# Antibody Fv variants against a bacterial VRR-NUC domain-containing protein

The starting design was an antibody Fv set against the helical face of a bacterial VRR-NUC domain-containing protein. All structures here were predicted, and every binding outcome was computed from them rather than measured.

Target: MSEKEWMAQVLQLADLLGWLCYHTHDSRRSREGFPDLVLAKAGRRTIFAELKTETGATTPAQDRWIATLRAAGDRVFVWRPADLLEVAQTLRE

Starting Fv: VH: EVQLVQSGAEVKKPGASVKVSCKASGYTFTDHIIYWVRQAPGQGLEWIGEIYPGDGKTNFNEKFKSRATLTVDTSTSTAYLELSSLRSEDTAVYYCARTRLEHYWGQGTLVTVSS VL: DIQMTQSPSSLSASVGDRVTITCKASQNVIFLLAWFQQKPGKAPKGLIYSADNLSSGVPSRFSGSGSGTDFTLTISSLQPEDFATYYCQQELFNPWTFGQGTKVEIK

Computed backbone of the complex, before any changes:
Amino acid sequence: MSEKEWMAQVLQLADLLGWLCYHTHDSRRSREGFPDLVLAKAGRRTIFAELKTETGATTPAQDRWIATLRAAGDRVFVWRPADLLEVAQTLRE
Amino acid sequence: EVQLVQSGAEVKKPGASVKVSCKASGYTFTDHIIYWVRQAPGQGLEWIGEIYPGDGKTNFNEKFKSRATLTVDTSTSTAYLELSSLRSEDTAVYYCARTRLEHYWGQGTLVTVSS
Amino acid sequence: DIQMTQSPSSLSASVGDRVTITCKASQNVIFLLAWFQQKPGKAPKGLIYSADNLSSGVPSRFSGSGSGTDFTLTISSLQPEDFATYYCQQELFNPWTFGQGTKVEIK
């Protein structure tokens, strides 16, 4: 599954489960390594998600953003297609 | 209240194209996916694909991917399904639907394909 | 594609009866299952979302249960307006797929 196909599936699921979704259209216009998705829902903590193929690695810039956001108290995930069921459970709660 | 209002019935010949419209109201159009489903006479329901009006990204059932085009016009809050190279087995009622927790459906558009 | 199998395909019942319809998914869909009602010549109407949540405006006699692969729609006391065809749909895997339908008829 390509990263583009994986993002479409995560966006579909997030919308189904009542989350507002923001995603970067062009990473060249964003700070290097910022997470692919920001998900928001009233009464829930905001989610930042980096989307990867099953074998794709995070870059050092992505790792820095993930670590910094987590240290600030935010929920940050690296989601791969094998995580689909876990993603759904996270978006339900 | 969420409403999805579809265009009227169409009669087409094999090989033609059809474009069905779906006008949304009662919510922020760009916030939610619109998906399309069809139902052949006396048959069950079949998912065609979806579009996210916020960015125009689409996802399709592979069965339809080569013949279906999904678009939106955000200025009129209207989604469109275009199906090309029509065959008699494409005769069906075509529905648009929106989901966010609950499911809301358009009234359906009958497309009849006959020679 | 995920196959959704409903049982029974049809049933006859009287007003006031308790009606149970089952839906089995060919793979684990956790809670991503919806139930719809469809009357002849009409669009489907959402009844239940996320396996067990009642949609707005749907009478409380309707309920959904189950998770994983096995799901149930229950009508606690059948009313005349409930004679219709009922469909389940999984919403986890693309393409989204529907059960073949269960027709509920008057006895």

H: and L: mark the antibody's heavy and light chains, and unprefixed residues belong to the target. Numbering is sequential along each chain.

The heavy chain followed the helix carrying Q12, D15 and L16 and reached L20 and H23 on the next strand. The light chain covered a hydrophobic patch including L13, L17, L84 and L85, with a salt bridge from L:D52 to R92. The starting design served as the first lead.

## Variant 1

Taken together, L to F at position H:101 and D to E at position L:52 were predicted to bind far less tightly than the current lead. H:L101 had made a backbone hydrogen bond with L16 and nestled against L17 and G18, while L:D52 had paired with R92. The variant could not be placed reliably, so its contacts were unknown. A rigid ring may have crowded the turn, but either substitution could have been responsible.

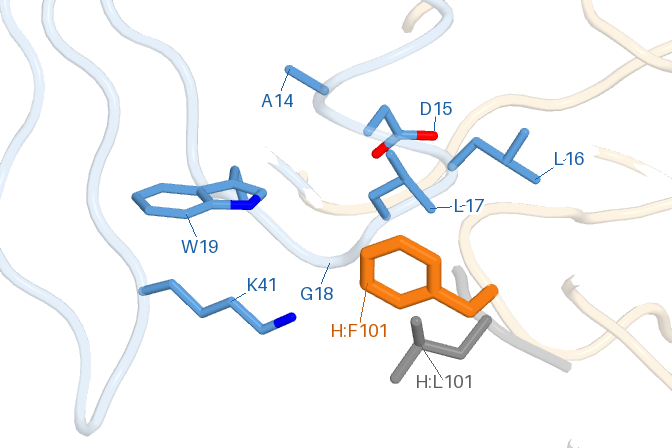
L to F at H:101 near L16, L17 and G18, with the variant laid onto the earlier pose (old side chain gray, new orange, target residues blue). Each close-up shows one of several predicted models, with close polar atoms joined by dashes; the description keeps to bonds found in a majority of the models.

## Variant 2

With I to L at position L:30, the modelled binding was stronger than the current lead's. Isoleucine had touched L85, and leucine kept that contact while also reaching Q89. Moving the branch farther from the backbone probably let the same hydrophobic bulk lie better along the helix. This became the lead.

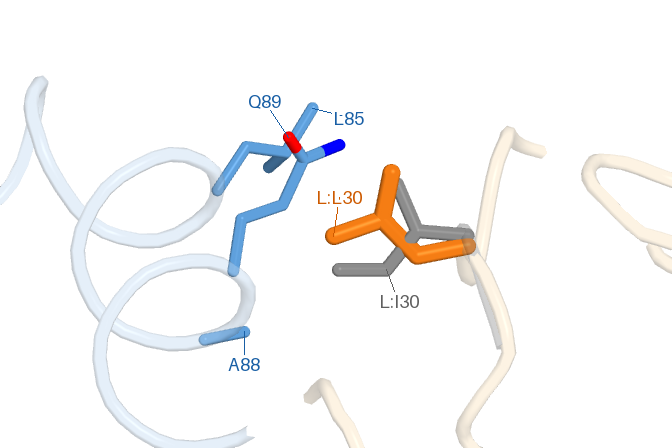
I to L at L:30, with L85, A88 and Q89.

## Variant 3

Next came R to Y at position H:100 with E to N at position L:91. Predicted call: enhanced binding. Tyrosine gave up arginine's hydrogen bond to the G18 backbone and lay against D15 and G18, while L:N91 stayed beside L16. H:T99 gained a hydrogen bond to D15, and H:K57 traded H23 for L11. Removing a charge beside a leucine plausibly helped, though the two effects could not be separated. Both were carried forward.

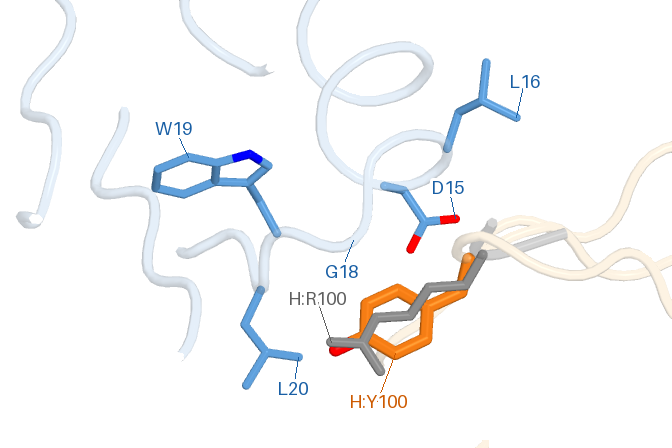
R to Y at H:100, with D15, G18 and neighboring residues.

## Variant 4

On its own, N to T at position L:94 was expected to bind less tightly than the current lead. Asparagine had hydrogen-bonded to Q12, whereas threonine bonded to Q9 instead, and H:K57 lost contact with L11. The shorter side chain apparently found a less useful partner. Asparagine stayed.

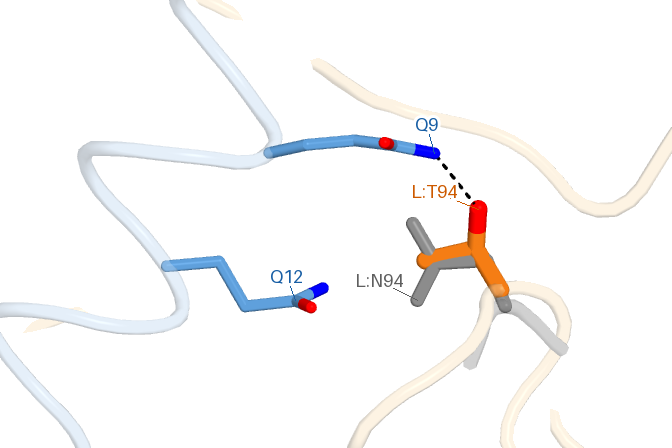
N to T at L:94, with Q9 and Q12.

## Variant 5

Combining K to L at position H:57 with T to S at position H:99 gave stronger predicted binding than the current lead. Lysine had rested against M7 and L11, while leucine settled by K4 and A8. Serine lost threonine's hydrogen bond and only grazed D15 and L16. Elsewhere, H:Y52 picked up L11 and L:F93 picked up L85. An uncharged side chain may have suited the surface near K4, but neither substitution was tested alone. Both entered the lead.

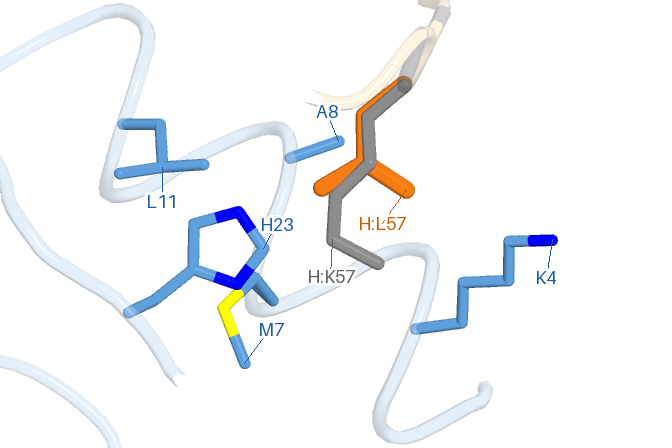
K to L at H:57, with K4, M7, A8 and L11.

## Variant 6

For D to Y at position L:52 with N to D at position L:94, the predicted call was reduced binding. By now L:D52 only brushed R92, and tyrosine did likewise. L:D94 hydrogen-bonded to both Q9 and Q12, but H:E50 lost its bond to Q12, and H:L57 and H:N59 lost their hold on A8. A second carboxylate near Q12 may have unsettled the heavy chain's contacts. The pair was dropped.

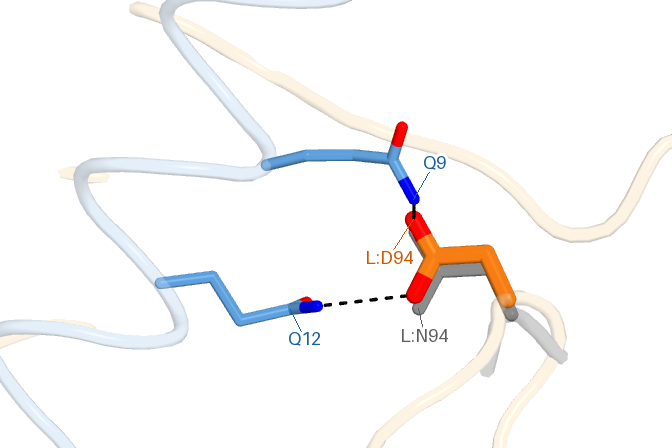
N to D at L:94, with Q9 and Q12.

## Variant 7

Taken alone, S to R at position H:99 was predicted to bind far less tightly than the current lead. Arginine pressed against L16, which serine had scarcely reached, and formed no salt bridge with nearby D15. H:Y100 gained a hydrogen bond to the G18 backbone, but L:W96 lost L16. Confining a long, charged side chain against a leucine was the likely cost. Serine stayed.

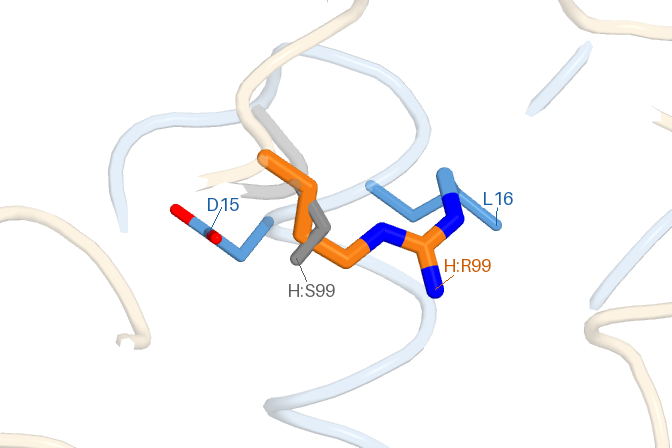
S to R at H:99, with D15 and L16.

## Variant 8

The variant with L to I at position H:57 and D to Y at position L:52 bound more weakly than the current lead in the prediction. Isoleucine kept A8 but lost K4, and tyrosine again only skimmed R92. L:F93 lost L85 and L:W96 lost L16. Isoleucine's branching may have fitted poorly, although both weaker variants carrying L:Y52 left that residue under suspicion too. Neither substitution was kept.

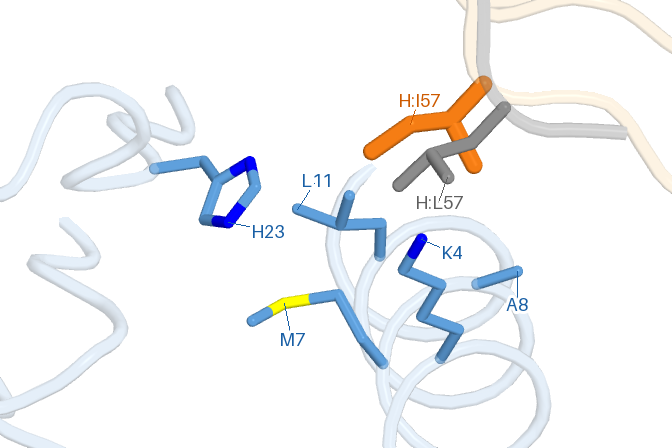
L to I at H:57, with K4, A8 and neighboring residues.

## Variant 9

Then came D to E at position H:31 with Y to G at position H:100. Predicted call: little effect on binding. Glutamate touched L20 as aspartate had. Glycine gave up the ring's contacts with D15 and G18, making only glancing contact with D15 and L16, and H:L101 lost its backbone bond to L16. A new hydrogen bond from H:S99 to D15 may have compensated. The lead was unchanged.

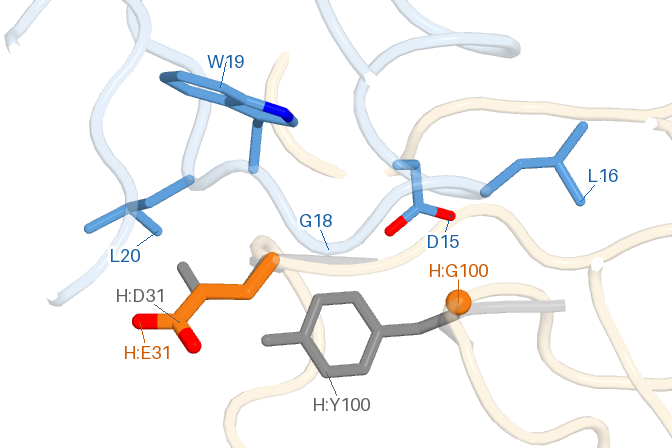
Y to G at H:100 and D to E at H:31, with D15, L16, G18 and L20.

## Variant 10

Together, I to V at position H:33 and L to F at position L:92 were expected to bind about as tightly as the current lead. Valine retained the backbone hydrogen bond to D15 but no longer reached Q12. Phenylalanine kept L84 and L85 and exchanged L13 for A88, while L:L30 lost Q89 and L:F93 lost L85. The patch seemed to accommodate a ring without net gain, and neither substitution was adopted.

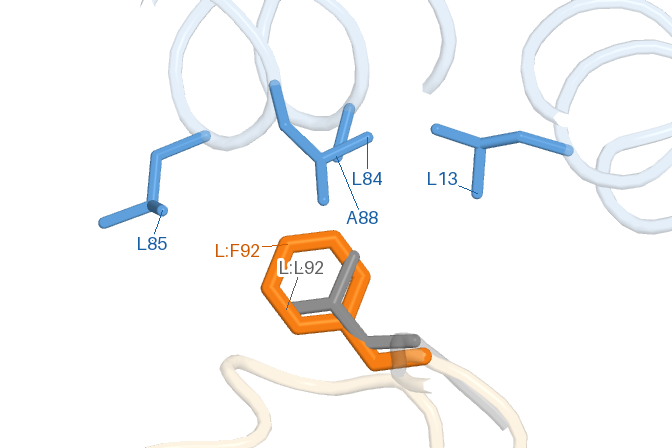
L to F at L:92, with L13, L84, L85 and A88.

## Variant 11

With Y to I at position H:100 and L to Y at position H:101, computed binding was weaker than the current lead's. Isoleucine made no lasting target contact. H:Y101 touched L16 but lost leucine's backbone bond and its contacts with L17 and G18. H:Y35 gained a hydrogen bond to D15, while L:L92 lost L13. Alongside variant 1, this suggested a poor fit for rings at H:101, though neither test isolated that position. The pair was discarded.

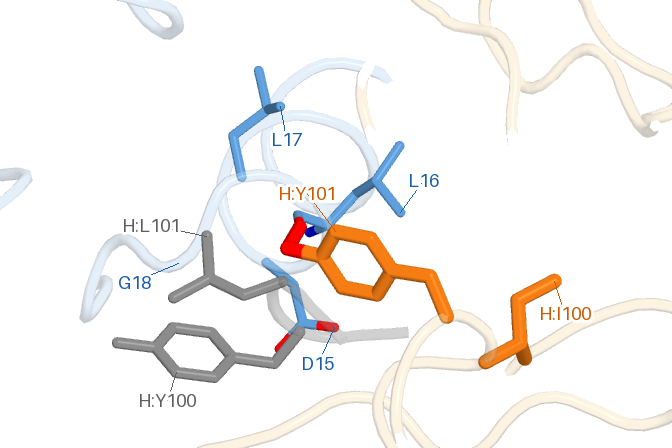
L to Y at H:101 and Y to I at H:100 near D15, L16, L17 and G18, with the old binder laid onto the new pose.

## Variant 12

For S to V at position H:99 with Y to R at position H:100, the prediction was reduced binding. Valine met L16 more fully than serine had. Arginine restored the original hydrogen bond to G18 but gave up tyrosine's contact with D15, and H:N59 lost its bond to the A8 backbone. Valine's lack of a hydroxyl beside D15, or the returning charge, may have been the cost. The lead stood.

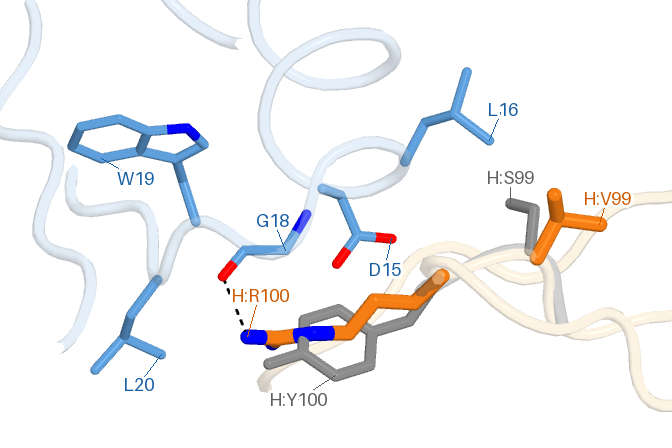
Y to R at H:100 and S to V at H:99, with D15, L16 and G18.

## Variant 13

As a pair, D to L at position H:55 and N to V at position L:91 were predicted to bind about as tightly as the current lead. Leucine still touched H23 but could not hydrogen-bond to it as aspartate had, and valine took asparagine's place against L16. H:L57 lost A8 and L:F93 lost L85. Neither site appeared to require a polar side chain, but the pair was not kept.

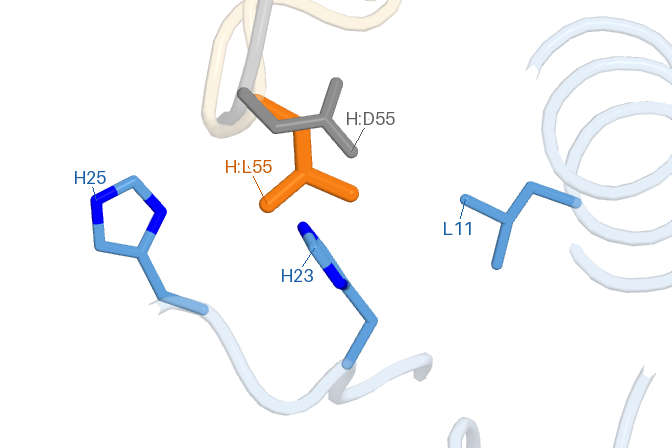
D to L at H:55, with L11, H23 and H25.

## Variant 14

Combining E to S at position H:50 with D to F at position H:55 gave stronger modelled binding than the current lead. Serine kept the hydrogen bond to Q12 with less bulk and no charge. Phenylalanine replaced aspartate's bond to H23 with broad contact across L11, C21, Y22 and H23. H:Y52 gained D15 and C21, and H:N59 bonded to the Q9 backbone, while H:D31 lost L20 and L:W96 lost L16. Shedding two charges may have let this loop sit closer. Both were carried forward.

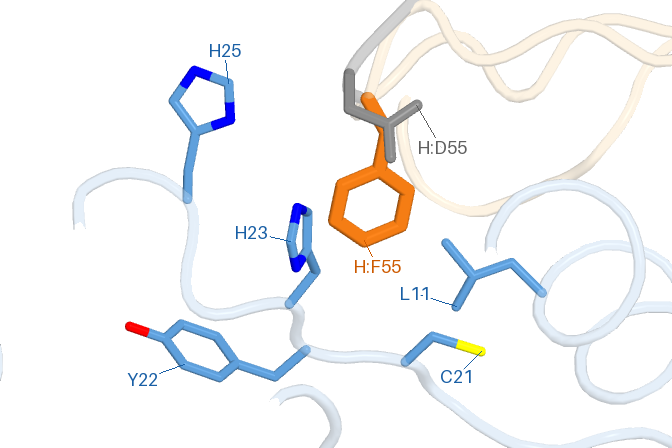
D to F at H:55, with L11, C21, Y22 and H23.

## Variant 15

Next was F to L at position H:55. Predicted call: essentially unchanged binding. Leucine touched H23 and H25 but gave up L11, C21 and Y22. H:Y52 lost D15 and C21, while H:D31 regained L20. The ring's wider footprint thus seemed dispensable, hinting, together with variant 13, that H:S50 mattered to the preceding gain. Phenylalanine stayed.

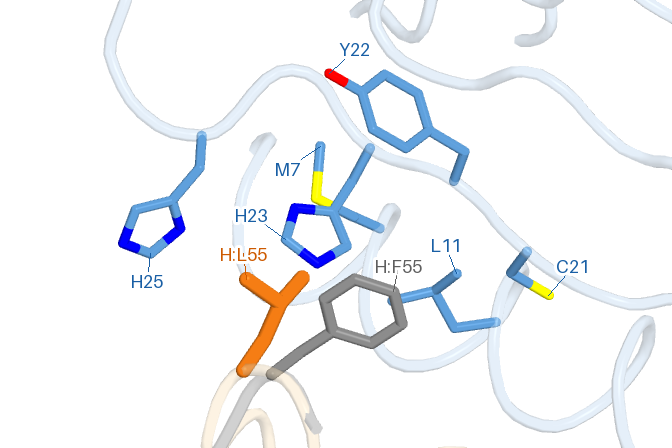
F to L at H:55, with L11, C21, Y22, H23 and H25.

## Variant 16

Taken together, L to I at position L:30 and F to K at position L:31 were expected to bind about as tightly as the current lead. Isoleucine reached both L85 and Q89 this time, so the Q89 contact did not require leucine. Lysine lost phenylalanine's contacts with L17 and A88 and put a positive charge near R92. L:L32 gained L16, and L:L92 lost L85. The contacts did not explain why this cost so little. The lead was retained.

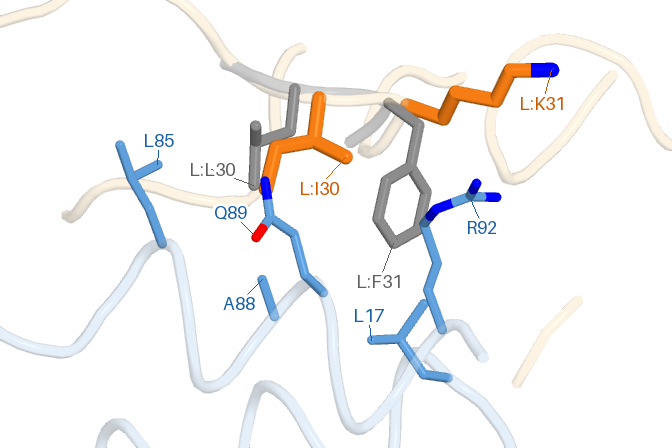
L to I at L:30 and F to K at L:31, with L17, L85, A88, Q89 and R92.

## What this target wants from a binder

Variant 14 was the best design overall, with a confidently modelled interface and predicted binding far stronger than the start. It carried the new residues H:S50, H:F55, H:L57, H:S99, H:Y100, L:L30 and L:N91.

Final Fv: VH: EVQLVQSGAEVKKPGASVKVSCKASGYTFTDHIIYWVRQAPGQGLEWIGSIYPGFGLTNFNEKFKSRATLTVDTSTSTAYLELSSLRSEDTAVYYCARSYLEHYWGQGTLVTVSS VL: DIQMTQSPSSLSASVGDRVTITCKASQNVLFLLAWFQQKPGKAPKGLIYSADNLSSGVPSRFSGSGSGTDFTLTISSLQPEDFATYYCQQNLFNPWTFGQGTKVEIK

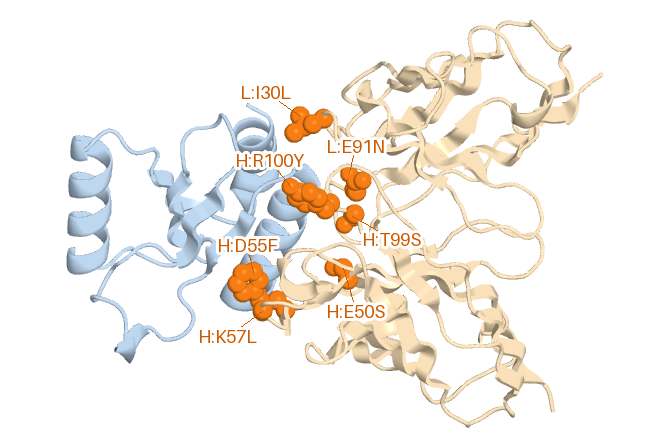
The whole final complex, with the target pale blue, the binder pale orange and the side chains that differ from the start as orange spheres.

The predictions favored neutral polar partners around Q12, namely H:S50, H:N59 and L:N94, with H:H32 and the H:I33 backbone hydrogen-bonding to D15. At the L16 to G18 turn, they favored leucine at H:101 and a small hydroxyl side chain at H:99. Tyrosine suited H:100, though a variant with glycine held level.

Around that center, they favored mostly hydrophobic cover: H:L57 by K4, M7 and A8, H:Y52 over L11, and phenylalanine or leucine at H:55 against H23. On the light chain, L:L30, L:L32, L:L92 and L:F93 covered the leucine patch, with an uncharged residue at L:91 beside L16.

The clearest things to avoid were arginine at H:99 and threonine at L:94, each predicted to weaken binding alone. Rings at H:101, aspartate at L:94, tyrosine at L:52, isoleucine at H:57 and valine at H:99 were also suspect, but were only tested in pairs. Overall, the predictions favored fewer charges and well-fitted side chains over simply adding hydrogen bonds.